The target is an outer membrane efflux protein from Bacteroides oleiciplenus YIT 12058.

Target sequence: MYSEIEQAVADMNGQADEFYQADRQEEAMKIAHQLNLRKYEEGLVSAIDLHTSANRLMQARAEKLNARLKYSLKKRLVNYYKGEPFIGE

Starting antibody Fv, numbered sequentially along each chain: VH: EVQLLESGGDLIQPGGSLRLSCAASGVDFDLARLSWVRQAPGKGLEWVSIIPGGGSTYYADSVKGRFTISRDNSKNTLYLQMHSLRAEDTAVYYCARNGSLGSIDVWGKGTTVTVSS VL: DIVMTQSPSFLSASVGDRVTITCRASQGNSLGLAWYQQKPGKAPKLLIQAAFIPESGVPSRFSGSGSGTEFTLTISSLQPEDFATYYCQQRYGDTLTFGQGTKVEIK

Modelled complex:
């Protein structure tokens, strides 16, 4: 049905937006952690500060992975309503 | 391995329209951040446009209102629709992927657009 | 608007020389700066991202440094294959700006 397809596409696009925000957050945490690593090598921050930024980066990576997986599921639902191959692709 | 291949470059008169295509392979296309970058003959690199995975689009001031970036996820293809072409739009146009740190980590080979009378 | 200014625009150096290229941003305090190498007739190649992180496969003689508004690319011992034009590029939000380029010629 057209309305079911339209809703599934809207949900997929919404999940792509969530992935984009998670991707931006992971980018910010990666840069922050790399900066802290340089500062740690120079003696300007503590090992606790370095571990804190590493943990934040790991959390952002997990959120990005989850958003990617959710997008993949929404895309499979769109393909199902359109009658496209469901298997593995 | 990610590969990007541009096509659609041509010779066209000022005021004309042209659509560039970029076929992508080896990439999770739907969520990739994709850009167009151009280089006029003998000149430096100029960023043209970007489409992140979320559907928002951004343009350099020099092309705003004349160029439209879009993507077709079912075909793994990025597009640049160009209208009101000017002589200064003459360039090699590169399709590009922006990596997670915001830098361009994959470049296509380029397609040449020439705008002249 | 961000303007990226590279210096020098052109340099000529001998194999083995230490070469330094400077990129200055008109504003911003970002680690999103990148360096690219472009050889004639080829697409650019990413060398350094986030001001100081080398891309995989980039020779160790290439290094990046700087922060705020001033950044440098250093080639510690210039090789014949390093003849190219080098570009810096800043990302500000979702827009990109390139420097005007630095052409490096080997004597």
């Amino acid at each position: 049905m057209y309305s079911e397809i339209e809703q599934a596409v809207a949900d997929m696009n919404g999940q792509a937006d969530e992935f984009y925000q998670a991707d931006r957050q992971e980018e910010a945490m990666k840069i922050a952690h790399q900066l802290n690593l340089r500062k740690y090598e120079e003696g300007l921050v503590s090992a606790i500060d370095l571990h804190t930024s590493a943990n934040r980066l790991m959390q952002a990576r997990a959120e990005k992975l989850n958003a990617r997986l959710k997008y993949s599921l929404k895309k499979r639902l769109v393909n199902y309503y359109k009658g496209e191959p469901f298997i593995g692709e | 391995e990610v590969q990007l291949l541009e096509s659609g470059g041509d010779l066209i008169q000022p005021g004309g329209s042209l659509r560039l295509s970029c076929a992508a392979s080896g990439v999770d296309f739907d969520l990739a951040r994709l850009s167009w970058v151009r280089q006029a003959p003998g000149k430096g690199l100029e960023w043209v446009s970007i489409i992140p995975g979320g559907g928002s689009t951004y343009y350099a001031d020099s092309v705003k209102g004349r160029f439209t970036i879009s993507r077709d996820n079912s075909k793994n293809t990025l597009y640049l629709q160009m209208h009101s072409l000017r002589a200064e739009d003459t360039a090699v146009y590169y399709c590009a992927r922006n990596g997670s740190l915001g830098s361009i980590d994959v470049w296509g080979k380029g397609t040449t657009v020439t705008v002249s009378s | 608007d961000i303007v990226m200014t590279q210096s020098p625009s052109f340099l000529s150096a001998s194999v083995g020389d230490r070469v330094t290229i400077t990129c200055r941003a008109s504003q911003g305090n970002s680690l999103g700066l990148a360096w690219y190498q472009q050889k004639p007739g080829k697409a650019p190649k990413l060398l350094i991202q986030a001001a100081f992180i080398p891309e995989s496969g980039v020779p160790s003689r290439f290094s990046g440094s700087g922060s705020g508004t001033e950044f440098t690319l250093t080639i510690s011992s210039l090789q014949p294959e390093d003849f190219a034009t080098y570009y810096c590029q800043q990302r500000y939000g979702d827009t990109l700006t390139f420097g005007q380029g630095t052409k490096v010629e080997i004597k």

All structures and binding outcomes here are computed predictions, and none comes from an assay.

## Design 1

VH glycine 102 goes to glutamate and VL aspartate 94 to asparagine. The glycine backbone hydrogen-bonds to target Glu27, while the aspartate hydrogen-bonds to target Tyr20 and salt-bridges Arg24. Predicted binding is reduced. VH Glu102 reaches Tyr20, but VL Asn94 has no steady contact and VL Arg91 loses its salt bridge to Glu27. The lost charge pairs may be responsible.

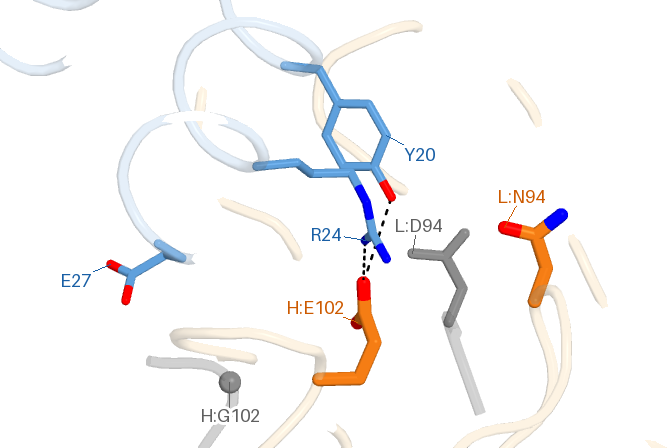
VH Glu102 and VL Asn94 near target Tyr20, Arg24 and Glu27, with old side chains gray, new ones orange and target residues blue. Here and below, any dashes link polar atoms that lie close in one sampled model; only those that persist from model to model count as bonds in the text.

## Design 2

This design changes VH leucine 31 to tryptophan and VH proline 52 to arginine. The leucine packs against target Ala16, Phe19, Arg68 and Tyr71, the proline against Tyr20. It is predicted to bind far worse, with no reliable placement. Either larger side chain could crowd the site.

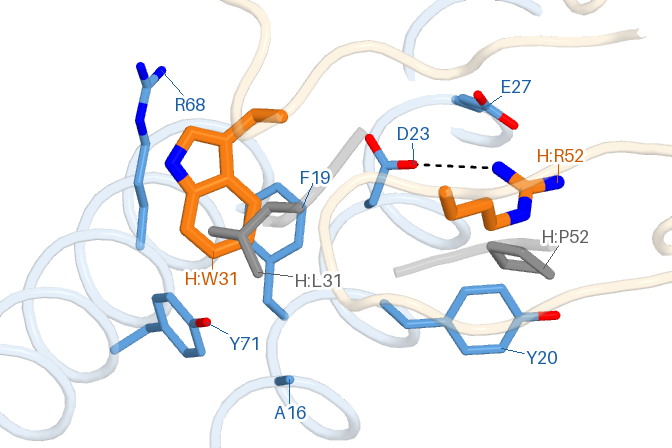
VH Trp31 and Arg52 with target Ala16, Phe19, Tyr20 and Tyr71.

## Design 3

VH arginine 33 goes to tyrosine and VH glycine 53 to isoleucine. The arginine lies against target Tyr20 and salt-bridges Asp23 and Glu27, near the like-charged Arg24. The glycine grazes Ala16 and Tyr20. The design underperforms in silico. Both new residues pack on Tyr20, but the binder shifts and VH Leu31 leaves Arg68, suggesting that their bulk displaces it.

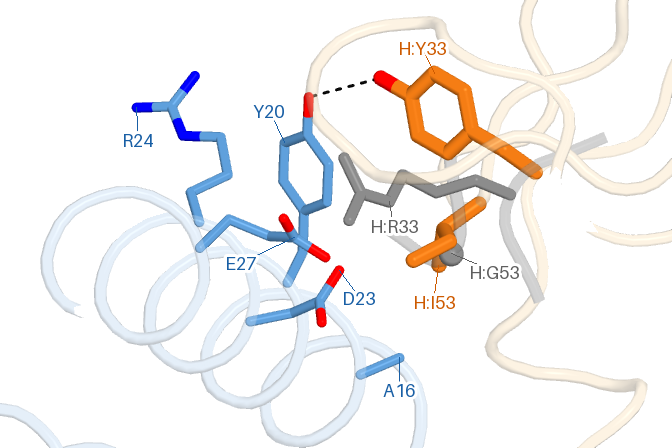
VH Tyr33 and Ile53 beside target Tyr20, Asp23 and Glu27.

## Design 4

The substitutions are VH aspartate 28 to arginine, at a salt bridge with target Arg68, and VH leucine 31 to phenylalanine, against target Ala16, Phe19, Arg68 and Tyr71. Predicted binding is greatly reduced, and the arrangement is uncertain. Repulsion from Arg68 and an ill-fitting ring are both plausible causes.

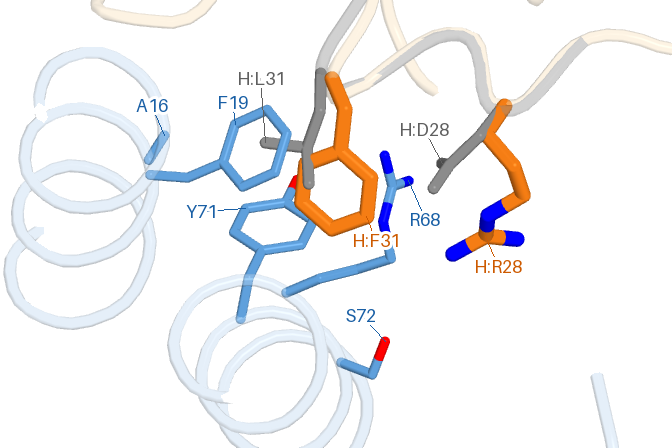
VH Arg28 and Phe31, laid onto the earlier pose, near target Phe19, Arg68 and Tyr71.

## Design 5

VH arginine 33, the partner of target Tyr20, Asp23 and Glu27, goes to lysine. VL leucine 31, resting on target Ile31, goes to valine. Predicted binding is essentially unchanged. The lysine keeps only the Asp23 salt bridge and the valine still meets Ile31, so both positions seem tolerant.

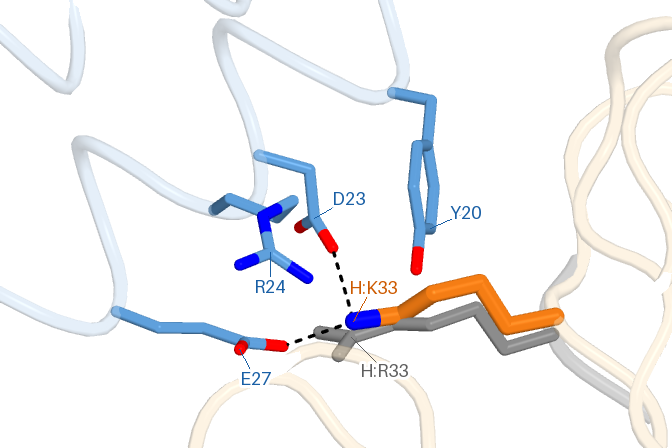
VH Lys33 with target Tyr20, Asp23, Arg24 and Glu27.

## Design 6

From the same starting contacts, VH arginine 33 goes to threonine and VL leucine 31 to aspartate. The design performs about like the incumbent in silico. The threonine only brushes target Tyr20, the aspartate packs on Ile31, and the VH Leu101 backbone gains a hydrogen bond to Glu27. That bond, or relief of repulsion from Arg24, may offset the lost salt bridges.

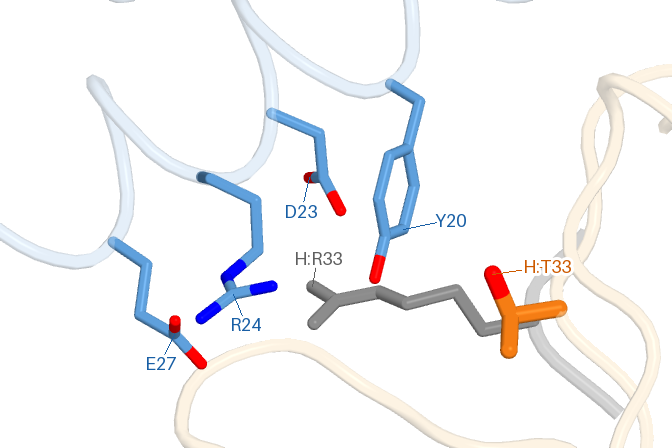
VH Thr33 with target Tyr20, Asp23, Arg24 and Glu27.

## Design 7

VL phenylalanine 52, packed on target Gln34 and Arg38, goes to glutamine. VL aspartate 94, bonded to target Tyr20 and Arg24, goes to serine. The pair is predicted to impair binding and yields no dependable pose. Losing either hydrophobic surface or a charge pair could explain this.

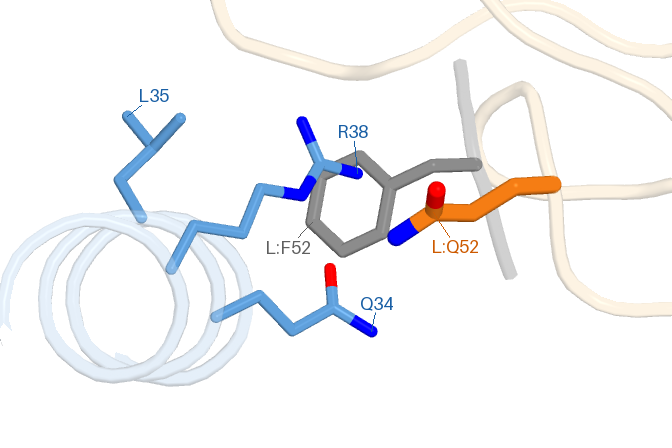
VL Gln52 near target Gln34, Leu35 and Arg38.

## Design 8

Here VL leucine 31 goes to tyrosine and VL glycine 93 to serine. The leucine touches target Ile31, and the glycine backbone hydrogen-bonds to target Arg24. Predicted binding holds roughly level. The tyrosine still packs on Ile31 and the serine just skims Arg24, so that backbone bond looks dispensable.

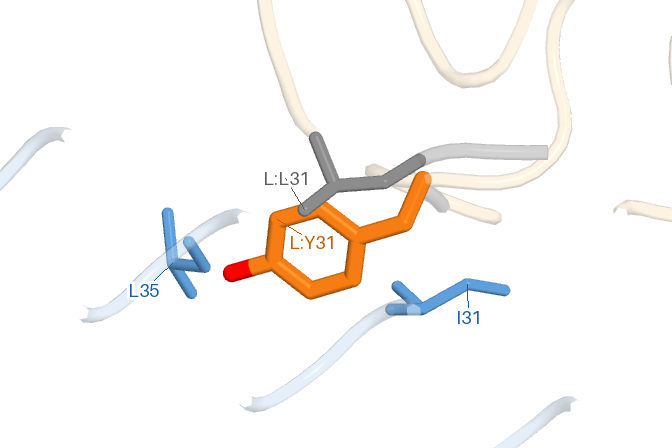
VL Tyr31 beside target Ile31 and Leu35.

## Design 9

VH proline 52, against target Tyr20, goes to phenylalanine, and VL phenylalanine 52, against target Gln34 and Arg38, goes to alanine. The design is predicted to bind worse, and its placement is unresolved. Removing the VL ring may leave a gap, though neither substitution is tested alone.

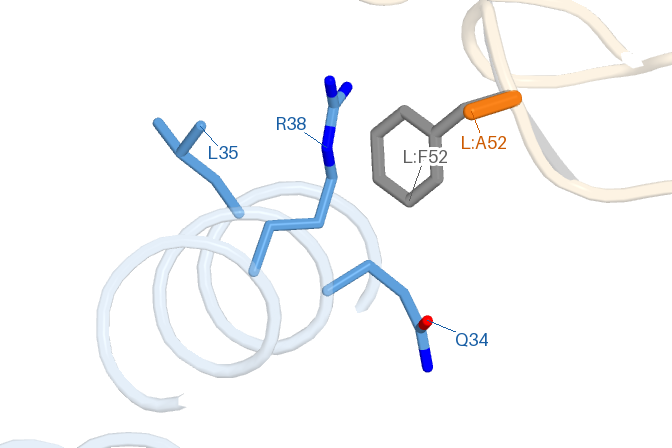
VL Ala52, laid onto the earlier pose, near target Gln34, Leu35 and Arg38.

## Design 10

VH leucine 31 goes to lysine and VL aspartate 94 to glutamate. The leucine sits among target Ala16, Phe19, Arg68 and Tyr71, and the aspartate engages Tyr20 and Arg24. The design underperforms badly in silico, without a trustworthy pose. A positive charge probably suits this largely hydrophobic patch poorly, and the longer acid may also fit badly.

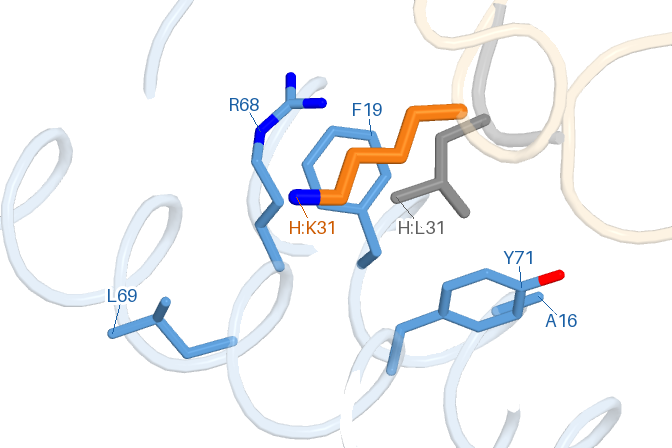
VH Lys31, laid onto the earlier pose, near target Ala16, Phe19, Arg68 and Tyr71.

## Design 11

VH aspartate 30 goes to proline and VH leucine 101 to aspartate. Aspartate 30 packs on target Tyr71 and Lys75, hydrogen-bonding the first and salt-bridging the second, while the leucine lies on target Lys30. Predicted binding is reduced, with no settled arrangement. Proline can make neither bond, and the new acid may be repelled by target Glu27.

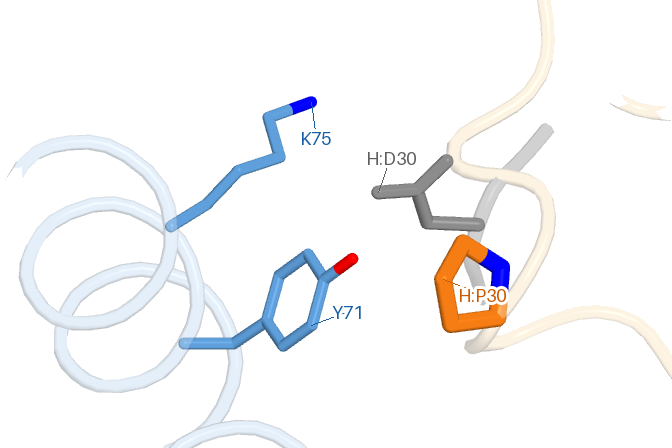
VH Pro30 near target Tyr71 and Lys75.

## Design 12

This design takes VH leucine 101 to alanine and VL arginine 91 to proline. The leucine packs on target Lys30, and the arginine salt-bridges Glu27 close to Arg24. The substitutions are predicted to impair binding. The alanine only grazes Glu27, the proline has no lasting contact, and VH Asp30 stops packing on Lys75. The lost packing and salt bridge may both count.

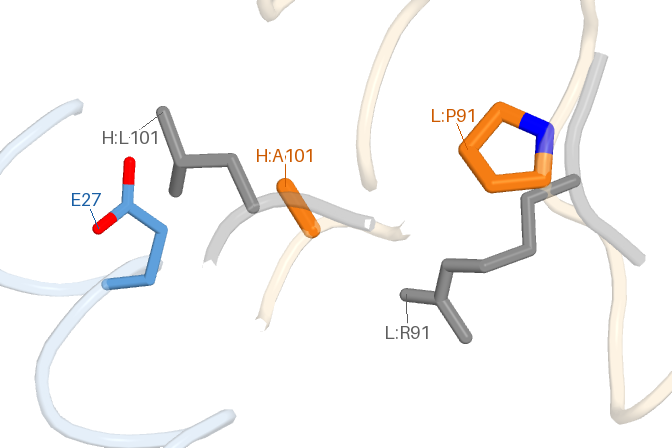
VH Ala101 and VL Pro91 near target Glu27, with the old binder laid onto the new pose.

## Design 13

VH serine 100, hydrogen-bonded to target Lys30, goes to alanine, and VL phenylalanine 52, on target Gln34 and Arg38, goes to serine. The design underperforms in silico and cannot be placed reliably. As in designs 7 and 9, VL 52 becomes small or polar, which points to lost packing there.

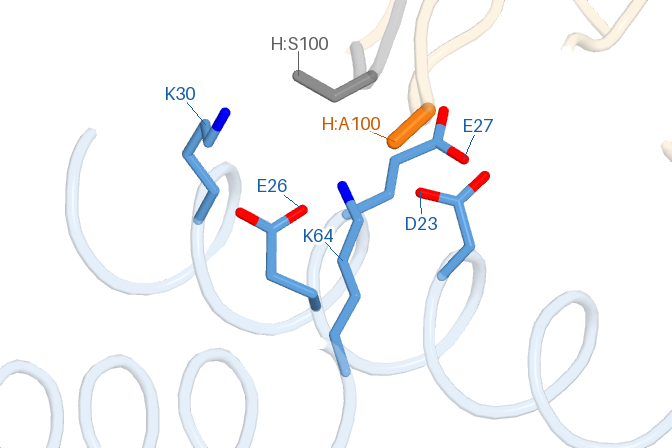
VH Ala100, laid onto the earlier pose, near target Asp23, Glu27 and Lys30.

## Design 14

VH glycine 99, which has no steady contact, goes to serine, and VH serine 100 again goes to alanine, giving up its bond to target Lys30. Predicted binding is improved, and this becomes the incumbent. The alanine packs on target Asp23, Arg24 and Glu27, while the serine brushes Glu27. VH Leu31 gains a backbone hydrogen bond to Tyr20, although VH Pro52 leaves Tyr20 and VH Leu101 leaves Lys30. CDR-H3 seems to seat better against the helix.

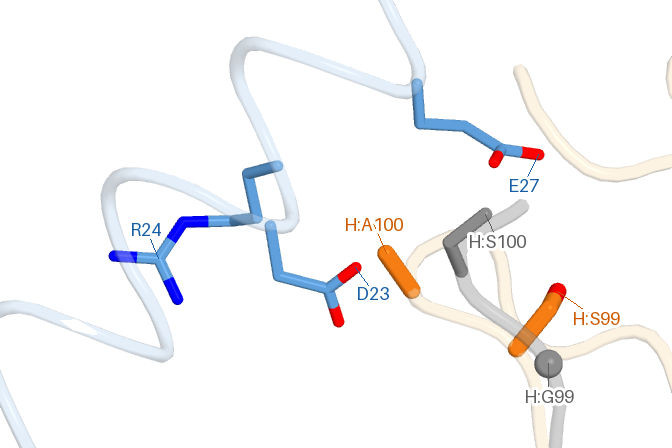
VH Ser99 and Ala100 with target Asp23, Arg24 and Glu27, the old binder laid onto the new pose.

## Design 15

VH glycine 53, grazing target Tyr20, goes to threonine, and VL isoleucine 53, packed on target Ile31 and Gln34, goes to asparagine. This is predicted to bind worse than the incumbent. The threonine meets Ala16 and the asparagine hydrogen-bonds to Gln34, but VL Phe52 loses Gln34 and Arg38, and VH Leu31 loses its Tyr20 bond. The new contacts apparently cannot repay those losses.

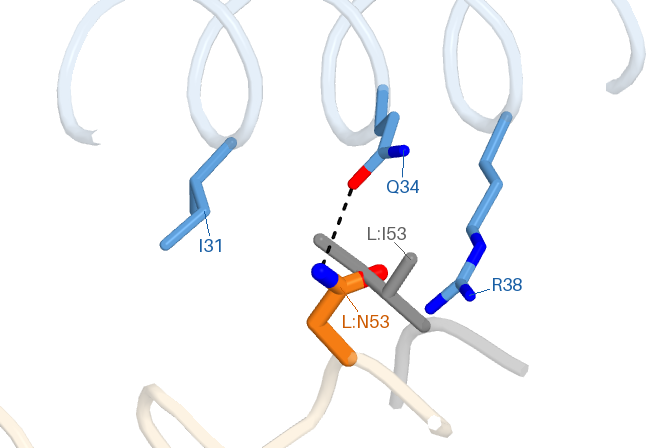
VL Asn53 with target Ile31, Gln34 and Arg38.

## Design 16

VH serine 103, without a steady contact, goes to arginine. VL phenylalanine 52, now against target Ile31, Gln34, Leu35 and Arg38, goes to leucine. The design outperforms the incumbent in silico and replaces it. The arginine salt-bridges target Glu27 despite nearby Lys30. The leucine packs on Leu35, and its backbone hydrogen-bonds to Arg38. Added charge pairing with retained hydrophobic packing is a likely explanation, even though VH Leu31 loses its Tyr20 bond.

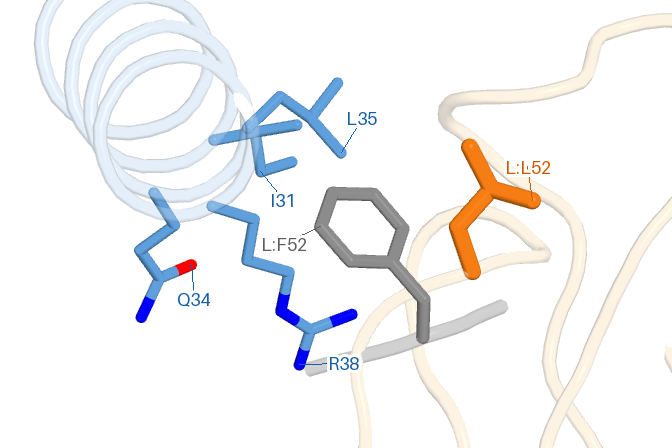
VL Leu52 with target Ile31, Gln34, Leu35 and Arg38.

## Design 17

VH proline 52, by now without a steady contact, goes to phenylalanine, and VH glycine 54, skimming target Asp17 and Tyr20, goes to glutamine. The pair is predicted to improve binding and is carried forward. The phenylalanine packs on Tyr20, while the glutamine lies along target Asn13, Asp17 and Tyr20 and hydrogen-bonds to Asp17. The backbones of VH Leu31 and Gly53 also bond to Tyr20. Enclosing this ring probably helps, which suggests that design 9 suffered from its VL substitution or its different background.

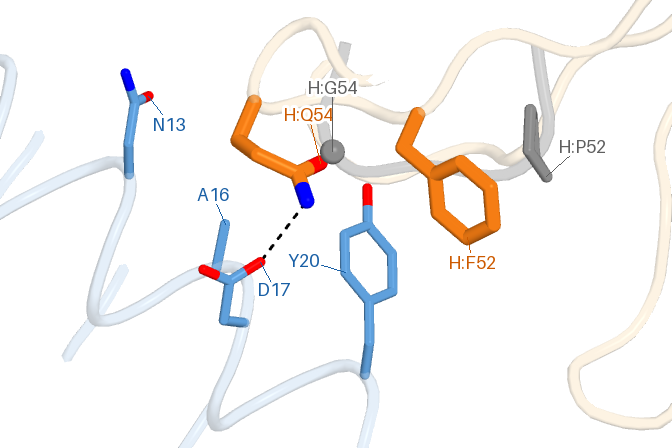
VH Phe52 and Gln54 with target Asn13, Asp17 and Tyr20.

## Design 18

VH aspartate 30 goes to glutamine and VH serine 99 to aspartate. Aspartate 30 packs on target Tyr71 and Lys75 and salt-bridges the latter, while the serine now hydrogen-bonds to Glu27. Predicted binding is sharply reduced. The binder shifts, with the glutamine bonding to target Asn13 and Tyr71 and the new aspartate finding no steady partner. Losing the Lys75 bridge and placing an acid near Glu27 could each contribute.

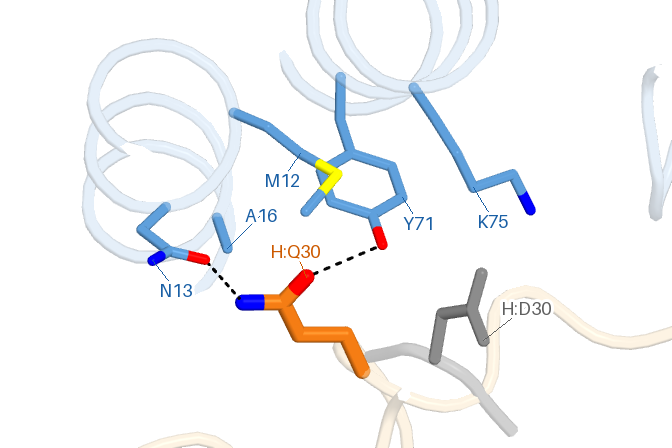
VH Gln30 with target Asn13, Ala16, Tyr71 and Lys75.

## What the predictions favor

Design 17 is the best overall, predicted to bind far better than the start and with a confidently modelled interface. It carries VH Phe52, Gln54, Ser99, Ala100 and Arg103, plus VL Leu52.

Its sequence: VH: EVQLLESGGDLIQPGGSLRLSCAASGVDFDLARLSWVRQAPGKGLEWVSIIFGQGSTYYADSVKGRFTISRDNSKNTLYLQMHSLRAEDTAVYYCARNSALGRIDVWGKGTTVTVSS VL: DIVMTQSPSFLSASVGDRVTITCRASQGNSLGLAWYQQKPGKAPKLLIQAALIPESGVPSRFSGSGSGTEFTLTISSLQPEDFATYYCQQRYGDTLTFGQGTKVEIK

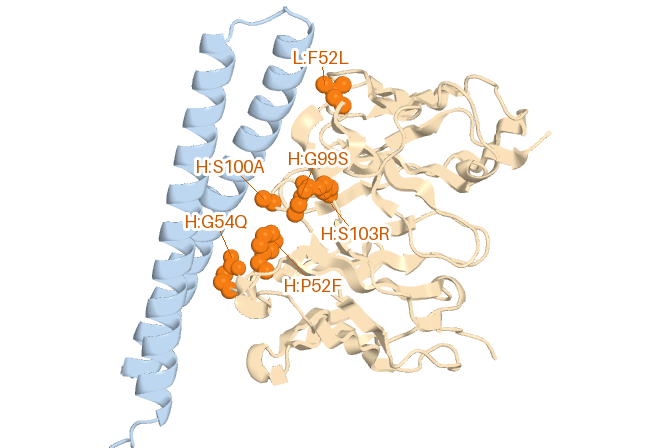
The final complex, with the target pale blue, the binder pale orange and side chains that differ from the start as orange spheres.

Because substitutions come in pairs, preferences at single positions are inferences. In CDR-H1, the predictions favor acids at VH 28 and 30 for target Arg68 and Lys75, and leucine at VH 31 for Ala16, Phe19 and Tyr71. Around target Tyr20 and Asp17, they favor an aromatic at VH 52, glycine at VH 53 and a polar glutamine at VH 54. Target Glu27 suits small residues at VH 99 and 100, with a positive charge at VH 103. Target Ile31, Gln34 and Leu35 call for sizeable hydrophobic side chains at VL 52 and 53. VL 31 is permissive, and VH 33 accepts lysine or threonine.

The changes to avoid are aromatics or lysine at VH 31, branched residues at VH 53, acids in CDR-H3 near target Glu27, and small or polar residues at VL 52. VL Asp94 is also best left alone, since every design replacing it is predicted to bind worse.